# Editing a nanobody against a bacterial GyrI-like protein

The starting design is a 124-residue nanobody that sits against a helical patch and a neighbouring loop on its target, a bacterial GyrI-like small molecule binding domain-containing protein. All structures and outcomes here are computed predictions, unconfirmed by experiment.

Target: MADQKVLQVEARGEPGVVGGQAFGLLFKTYFQLKGVPKGPKQPAPRARWPQSLDTPKDQWVGRYAMPVPDSVDSLPSQEARGSGLPAEITTWRYGEVAEILHVGPYDREEPTVQRLTQFIKDGGYRILGEHEEEYIKGPGMFSKGNPQEYLTIIRYRVSKTQ

Starting design: QVQLVESGGSLVQPGGSLRLSCAASGRTDSLYVVGWFRQAPGKEREFVAAILWGTDYTNYADSAKGRFTLSRDNTKNTVYLQMNSLKPDDTAVYYCAARNNVFGSSDYDDFIYWGQGTQVTVSS

Modelled complex:
């Protein structure tokens, strides 16, 4: 999987608590950028969180991102963005990945995650990095949609063990 | 912590035009979606149009498409609803509404800040 230039917002805290603010700033910033796809060509948002069970979720630093074209190099001013959350243009690295499509509500992801992690282990691979989600179909700004029809790619960077 | 004040409601003839304003004050940096609802006598509030606060990203009800245009002036913390080709069926109290969650629907239950409303009357 190729590396991807992104607009990224960081937010500390449990995803269910801070995610709305993080995605809110992400979209407000994205729609102020010049030369980004809008409407039908708009890319799906992505997010990354640490997997460590030893770290309480309220201490997690989540990274919330929108793919952007290589021509995007700068952000709007801090005043135009309106939030103090850290934001930047950066590159998400990928390489070898394993992924699965989750169909349904976000609070029912655990069995899907378990299937993917077992698949990775059975294939002789190990997880290298954070838990990533790519939101192919989910709640919008003007329609919540049907949670039973949400489509989420769950993704991990992997490498072969030994 | 956010106040919304509508203005511009008036009596207008069918086919006429009117521009409504909604000025936001207080903690406006926490807003994500701002929009317009209307309520005709004996009916429930219905969605008209909404904008992602600070941007030109908008959404319109089918009844508003092609006749109404939502715009913004960020220096005044104000959104505008330009209403053209007005019909008697557009007669209603128009409310500005906002929410501090980027995700939601066009249902009035998803909006948490409300203005007092401005009356629009379209009559011959």
């Amino acid at each position: 999987m190729a590396d991807q230039k992104v607009l990224q917002v960081e937010a500390r805290g449990e995803p269910g608590v801070v995610g709305g603010q993080a995605f809110g700033l992400l979209f407000k910033t994205y729609f102020q950028l010049k030369g980004v796809p809008k409407g039908p060509k708009q890319p799906a948002p992505r997010a990354r969180w640490p997997q460590s069970l030893d770290t309480p979720k309220d201490q997690w630093v989540g990274r919330y991102a929108m793919p952007v074209p290589d021509s995007v190099d700068s952000l709007p001013s801090q005043e135009a963005r309106g939030s103090g959350l850290p934001a930047e243009i950066t590159t998400w690295r990928y390489g070898e990945v394993a992924e699965i499509l989750h169909v349904g509500p976000y609070d029912r992801e655990e069995p899907t995650v378990q299937r993917l992690t077992q698949f990775i282990k059975d294939g002789g691979y190990r997880i290298l990095g954070e838990h990533e989600e790519e939101y192919i179909k989910g709640p919008g700004m003007f329609s919540k949609g049907n949670p039973q029809e949400y489509l989420t790619i769950i993704r991990y960077r992997v490498s072969k063990t030994q | 912590q956010v106040q919304l004040v509508e203005s511009g409601g008036s009596l207008v003839q069918p086919g006429g035009s009117l521009r409504l304003s909604c000025a936001a004050s207080g903690r406006t940096d926490s807003l994500y979606v701002v929009g317009w609802f209307r309520q005709a006598p004996g009916k429930e509030r219905e969605f008209v149009a909404a904008i992602l606060w600070g941007t030109d990203y908008t959404n319109y009800a089918d009844s508003a498409k092609g006749r109404f245009t939502l715009s913004r002036d960020n220096t005044k913390n104000t959104v505008y609803l330009q209403m053209n080709s007005l019909k008697p069926d557009d007669t209603a109290v128009y409310y500005c509404a906002a929410r501090n969650n980027v995700f939601g629907s066009s249902d009035y239950d998803d909006f948490i800040y409300w203005g007092q409303g401005t009356q629009v009357t379209v009559s011959s």

Numbering runs sequentially along each chain, without an antibody scheme. All three of the nanobody's binding loops take part. In CDR1, Tyr32 lies against target Gln21, Gly24 and Lys28. In CDR2, Leu52 and Tyr57 cover a hydrophobic surface that includes target Phe31 and Met141. In CDR3, Val102 and Phe103 meet target Phe23 and Phe27, while Arg99, Gly104, Ser106 and Asp110 make polar contacts with the target loop spanning Pro139 to Lys144.

1. What do Arg99Gln and Gly104Phe do together in CDR3? Result: predicted binding is much weaker than for the starting design, which stays. Before the edits, Arg99 hydrogen-bonds to the backbone of target Met141, and Gly104 pairs its backbone with target Gly140 and Ser143. The variant cannot be placed reliably, so disruption of those bonds is only a possible explanation.

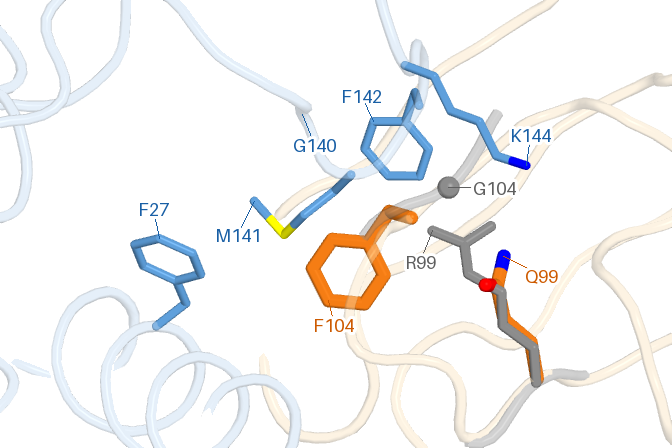
Arg99Gln and Gly104Phe, overlaid on the earlier pose near target Gly140, Met141 and Phe142, with old side chains gray, new ones orange and target residues blue. Dashes in these pictures mark polar contacts in a single prediction; the text follows the consensus of the predictions, so the two can differ.

2. How does Ser106Thr in CDR3 fare? Result: this design is predicted to bind better and becomes the best design so far. Serine hydrogen-bonds to the backbone of target Phe142, whereas threonine packs against that residue. Its extra methyl group plausibly suits the aromatic neighbour.

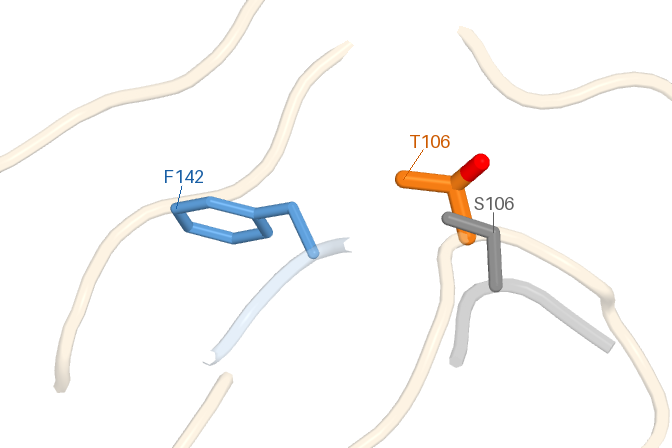
Ser106Thr beside target Phe142.

3. What happens with Val102Ile and Gly104Leu in CDR3? Result: the modelled interaction gets much weaker, and both edits are dropped. Val102 had rested against target Phe23, Gly24, Phe27 and Met141, with Gly104 bonded to the target loop's backbone. Both edits add bulk, but no dependable pose emerges to show which matters.

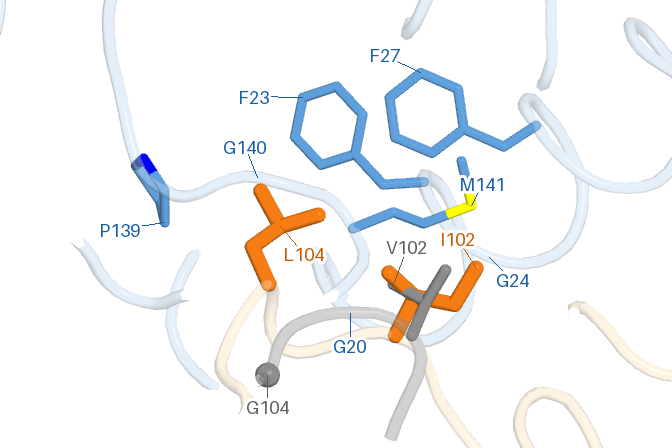
Val102Ile and Gly104Leu with target Phe23, Phe27, Gly140 and Met141.

4. What does Ala50Trp do in CDR2? Result: it gives a poorer predicted binder, so alanine stays. Alanine touches target Phe142, and tryptophan reaches target Met141 as well. The added contact does not explain the decline, though the large ring may fit awkwardly here.

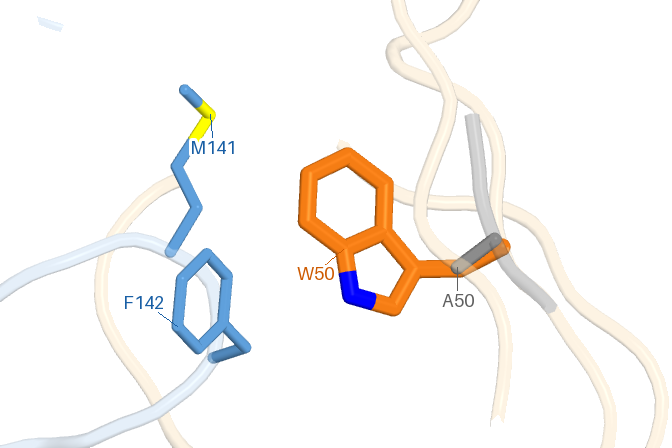
Ala50Trp beside target Met141 and Phe142.

5. How about Tyr32Trp in CDR1 with Tyr57Asn in CDR2? Result: this design is expected to be a much weaker binder and is set aside. Tryptophan adds contact with target Gln21 and Leu25, but asparagine hardly reaches target Phe31, Met141 and Phe142, which Tyr57 covered. Binder Leu31 and Leu52 also lose their hold on target Lys28. Uncovering the hydrophobic patch is a likely cost, although the two edits are not separated.

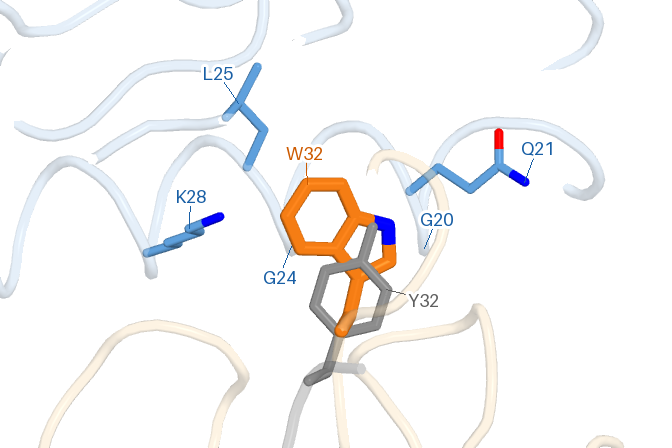
Tyr32Trp with target Gln21, Gly24, Leu25 and Lys28.

6. What follows from Val33Ala in CDR1 and Val102Leu in CDR3? Result: predicted binding is far weaker, and neither is kept. Ala33 settles against target Phe142, which valine only grazed, and Leu102 keeps the same partners as Val102. Elsewhere, binder Ser105 gains contact with target Lys144, but Asp110 loses its salt bridge to that lysine and Leu52 leaves target Phe27. The new shapes may shift how the loops sit.

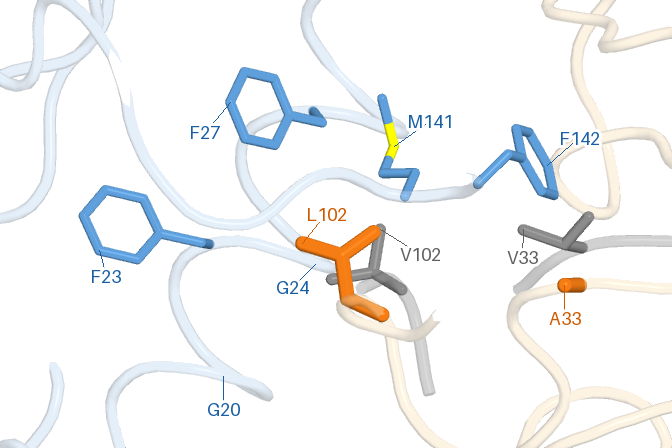
Val33Ala and Val102Leu with target Phe23, Phe27, Met141 and Phe142.

7. What is the effect of Tyr32Phe in CDR1 with Gly104Arg in CDR3? Result: predicted binding is about the same, and the best design so far stands. Phe32 keeps tyrosine's contacts with target Gly24 and Lys28 and adds target Phe27 and Met141. Arg104 only brushes the target loop, giving up glycine's backbone hydrogen bonds. A gain may be offsetting a loss, but either way glycine is not indispensable in this pairing.

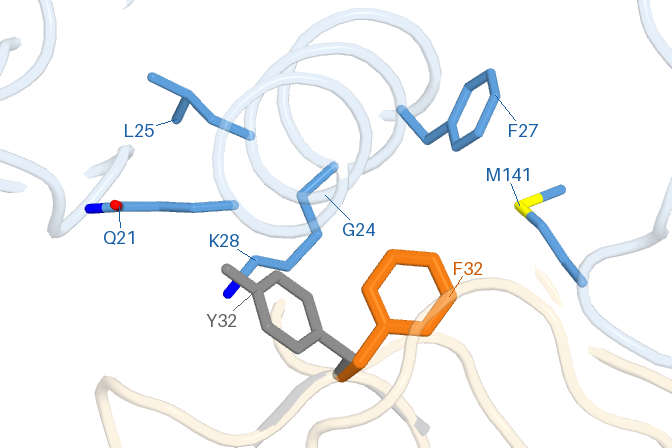
Tyr32Phe with target Gly24, Phe27, Lys28 and Met141.

8. How do Asp56Ser and Tyr57Leu fare in CDR2? Result: the design is predicted to bind worse, and both are dropped. Position 56 has no consistent target contact either way. Leu57 retains target Phe31 and Met141 but misses Phe142, suggesting that the aromatic ring's reach matters. Other contacts shift too, with binder Leu31 and Tyr32 releasing target Lys28.

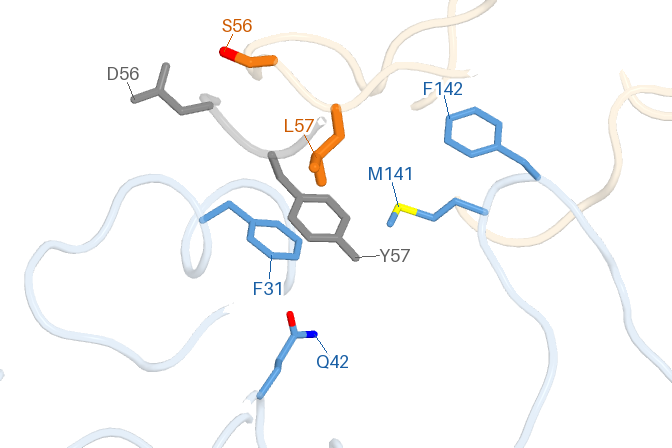
Asp56Ser and Tyr57Leu with target Phe31, Met141 and Phe142.

9. What if Asp56Ser is paired with Phe103Ile in CDR3? Result: this is a far poorer predicted binder, and it is discarded. Ser56 again finds no steady partner. Ile103 still touches target Pro139 and Gly140 but loses target Phe23 and Phe27. Phenylalanine probably bridges the target's helix and loop in a way the shorter, branched side chain cannot.

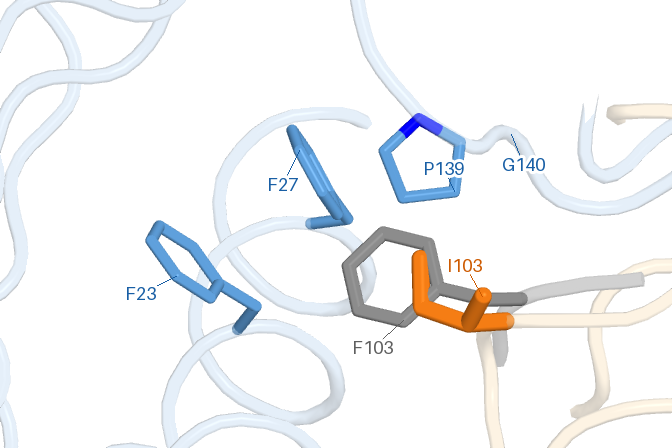
Phe103Ile with target Phe23, Phe27, Pro139 and Gly140.

10. What do Tyr32Phe in CDR1 and Asn101Glu in CDR3 do together? Result: the modelled interaction gets stronger, and both join Ser106Thr in the best design so far. Phe32, lacking tyrosine's hydroxyl, keeps target Gly24 and Lys28 and adds packing against target Gln21. Position 101 makes no steady contact before or after. A better seat for the ring is plausible, but neither edit can be credited alone.

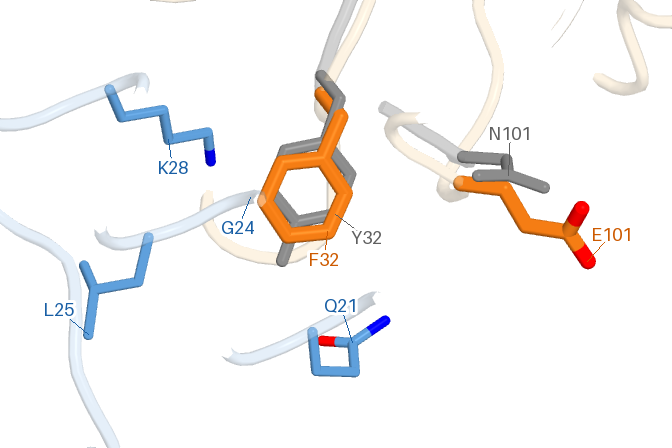
Tyr32Phe and Asn101Glu with target Gln21, Gly24 and Lys28.

11. How about Phe32Asn in CDR1 with Phe103Tyr in CDR3? Result: predicted binding is much weaker, so both phenylalanines stay. Asn32 trades the ring's packing along the helix for a hydrogen bond to target Lys28, while Tyr103 keeps the same partners as Phe103. The lost packing may be responsible, or the new hydroxyl may sit poorly among nonpolar neighbours.

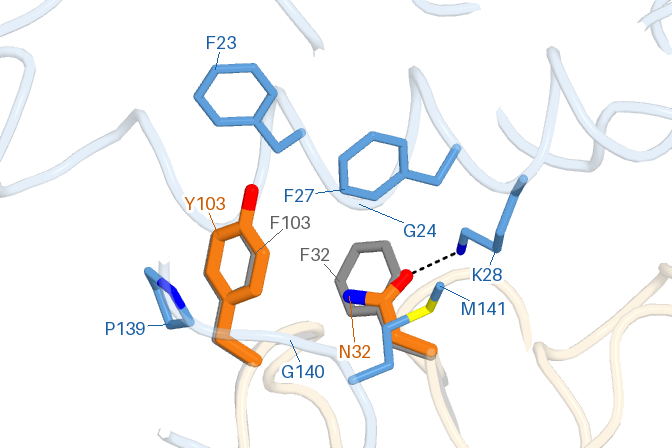
Phe32Asn and Phe103Tyr with target Phe23, Phe27, Lys28 and Pro139.

12. What does Gly54His do in CDR2? Result: the design is expected to be a weaker binder, and glycine remains. The backbone hydrogen bond to target Gln32 survives, but neighbouring binder Trp53 comes away from target Lys28. Glycine's flexibility may help position that tryptophan.

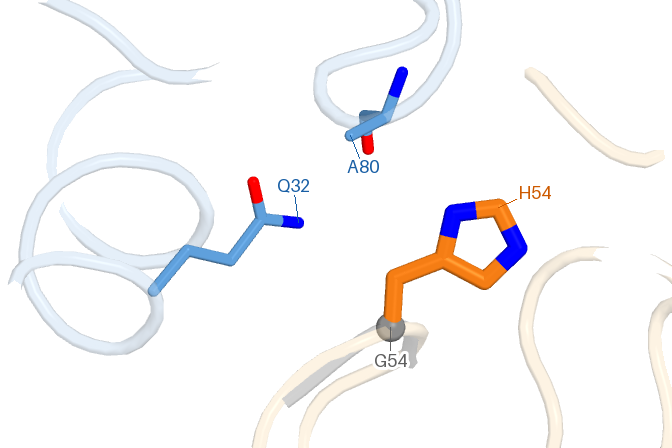
Gly54His with target Gln32 and Ala80.

13. What happens with Ser105Trp in CDR3? Result: the modelled interaction gets far weaker, and the edit is dropped. Serine only skims the target loop, whereas tryptophan presses on target Met141 and Phe142. Meanwhile binder Gly104 loses its backbone bonds to target Phe142 and Ser143, suggesting that the bulk pries the loops apart.

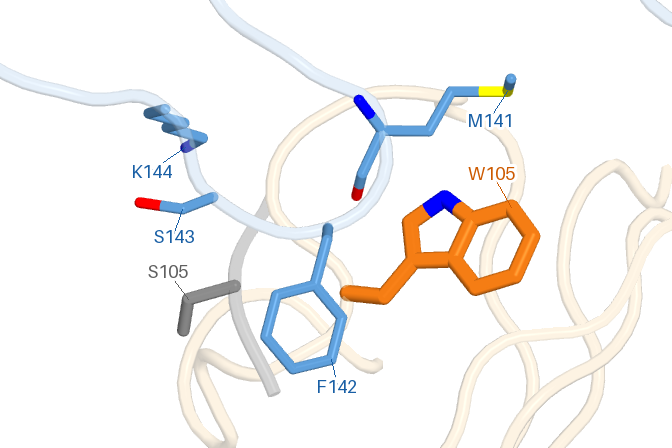
Ser105Trp with target Met141, Phe142, Ser143 and Lys144.

14. How does Ser105Phe fare at the same position? Result: it is predicted to bind much worse, so serine stays. The ring lands on target Gly19, Gly20 and Phe23, away from serine's neighbours. Binder Gly104 loses its bond to target Phe142, and Asp110 its salt bridge to target Lys144. A large side chain again seems to disturb the loop pairing.

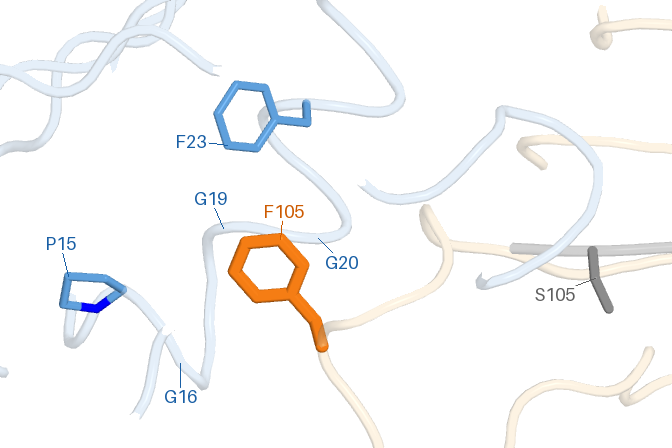
Ser105Phe near target Gly19, Gly20 and Phe23, with the old binder overlaid on the new pose.

15. What is the effect of Arg99Tyr in CDR3? Result: it makes a much poorer predicted binder and is not kept. Tyrosine scarcely contacts target Met141, whose backbone arginine hydrogen-bonded, and binder Val102 loses that methionine too. Arginine's long, flexible hydrogen-bond donor probably reaches where a rigid ring cannot.

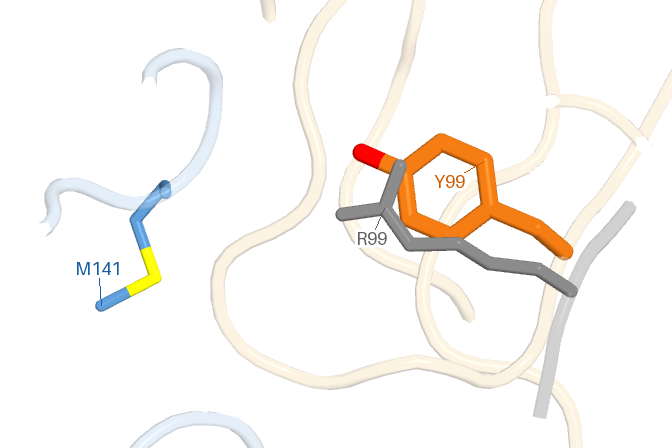
Arg99Tyr beside target Met141.

The best design overall is design 10, carrying Tyr32Phe, Asn101Glu and Ser106Thr. Its predicted binding is much stronger than the starting design's, and its interface is modelled with confidence.

Final design: QVQLVESGGSLVQPGGSLRLSCAASGRTDSLFVVGWFRQAPGKEREFVAAILWGTDYTNYADSAKGRFTLSRDNTKNTVYLQMNSLKPDDTAVYYCAARNEVFGSTDYDDFIYWGQGTQVTVSS

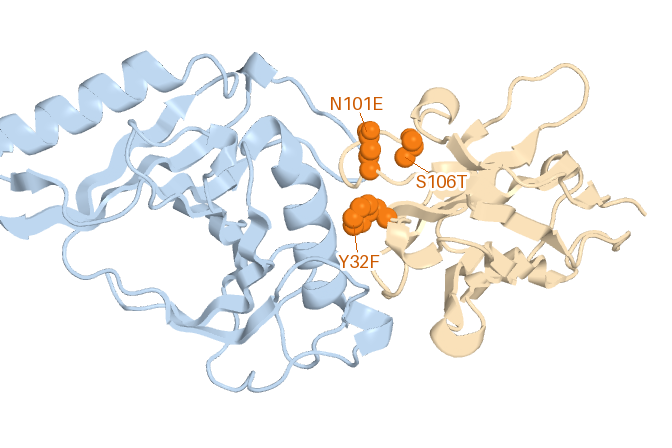
The final complex, with the target pale blue, the binder pale orange and the side chains from Tyr32Phe, Asn101Glu and Ser106Thr as orange spheres.

Against this target, the predictions favor aromatic packing alongside close backbone pairing. On the binder, that means phenylalanine at 32 along the helix, Tyr57 and Leu52 over the hydrophobic patch, and Val102 and Phe103 between helix and loop. Along the target loop, they favor Arg99 as a hydrogen-bond donor, Gly104 for backbone bonds, Thr106 against target Phe142, and Asp110 opposite target Lys144.

They disfavor bulky rings at binder positions 50, 54 and 105, even where these add contacts. Designs that remove the ring at 32, 57 or 103, or enlarge Val102, also fare worse, though that evidence comes from paired edits. At 104, arginine is tolerated in one pairing, while the designs with phenylalanine or leucine are far poorer predicted binders.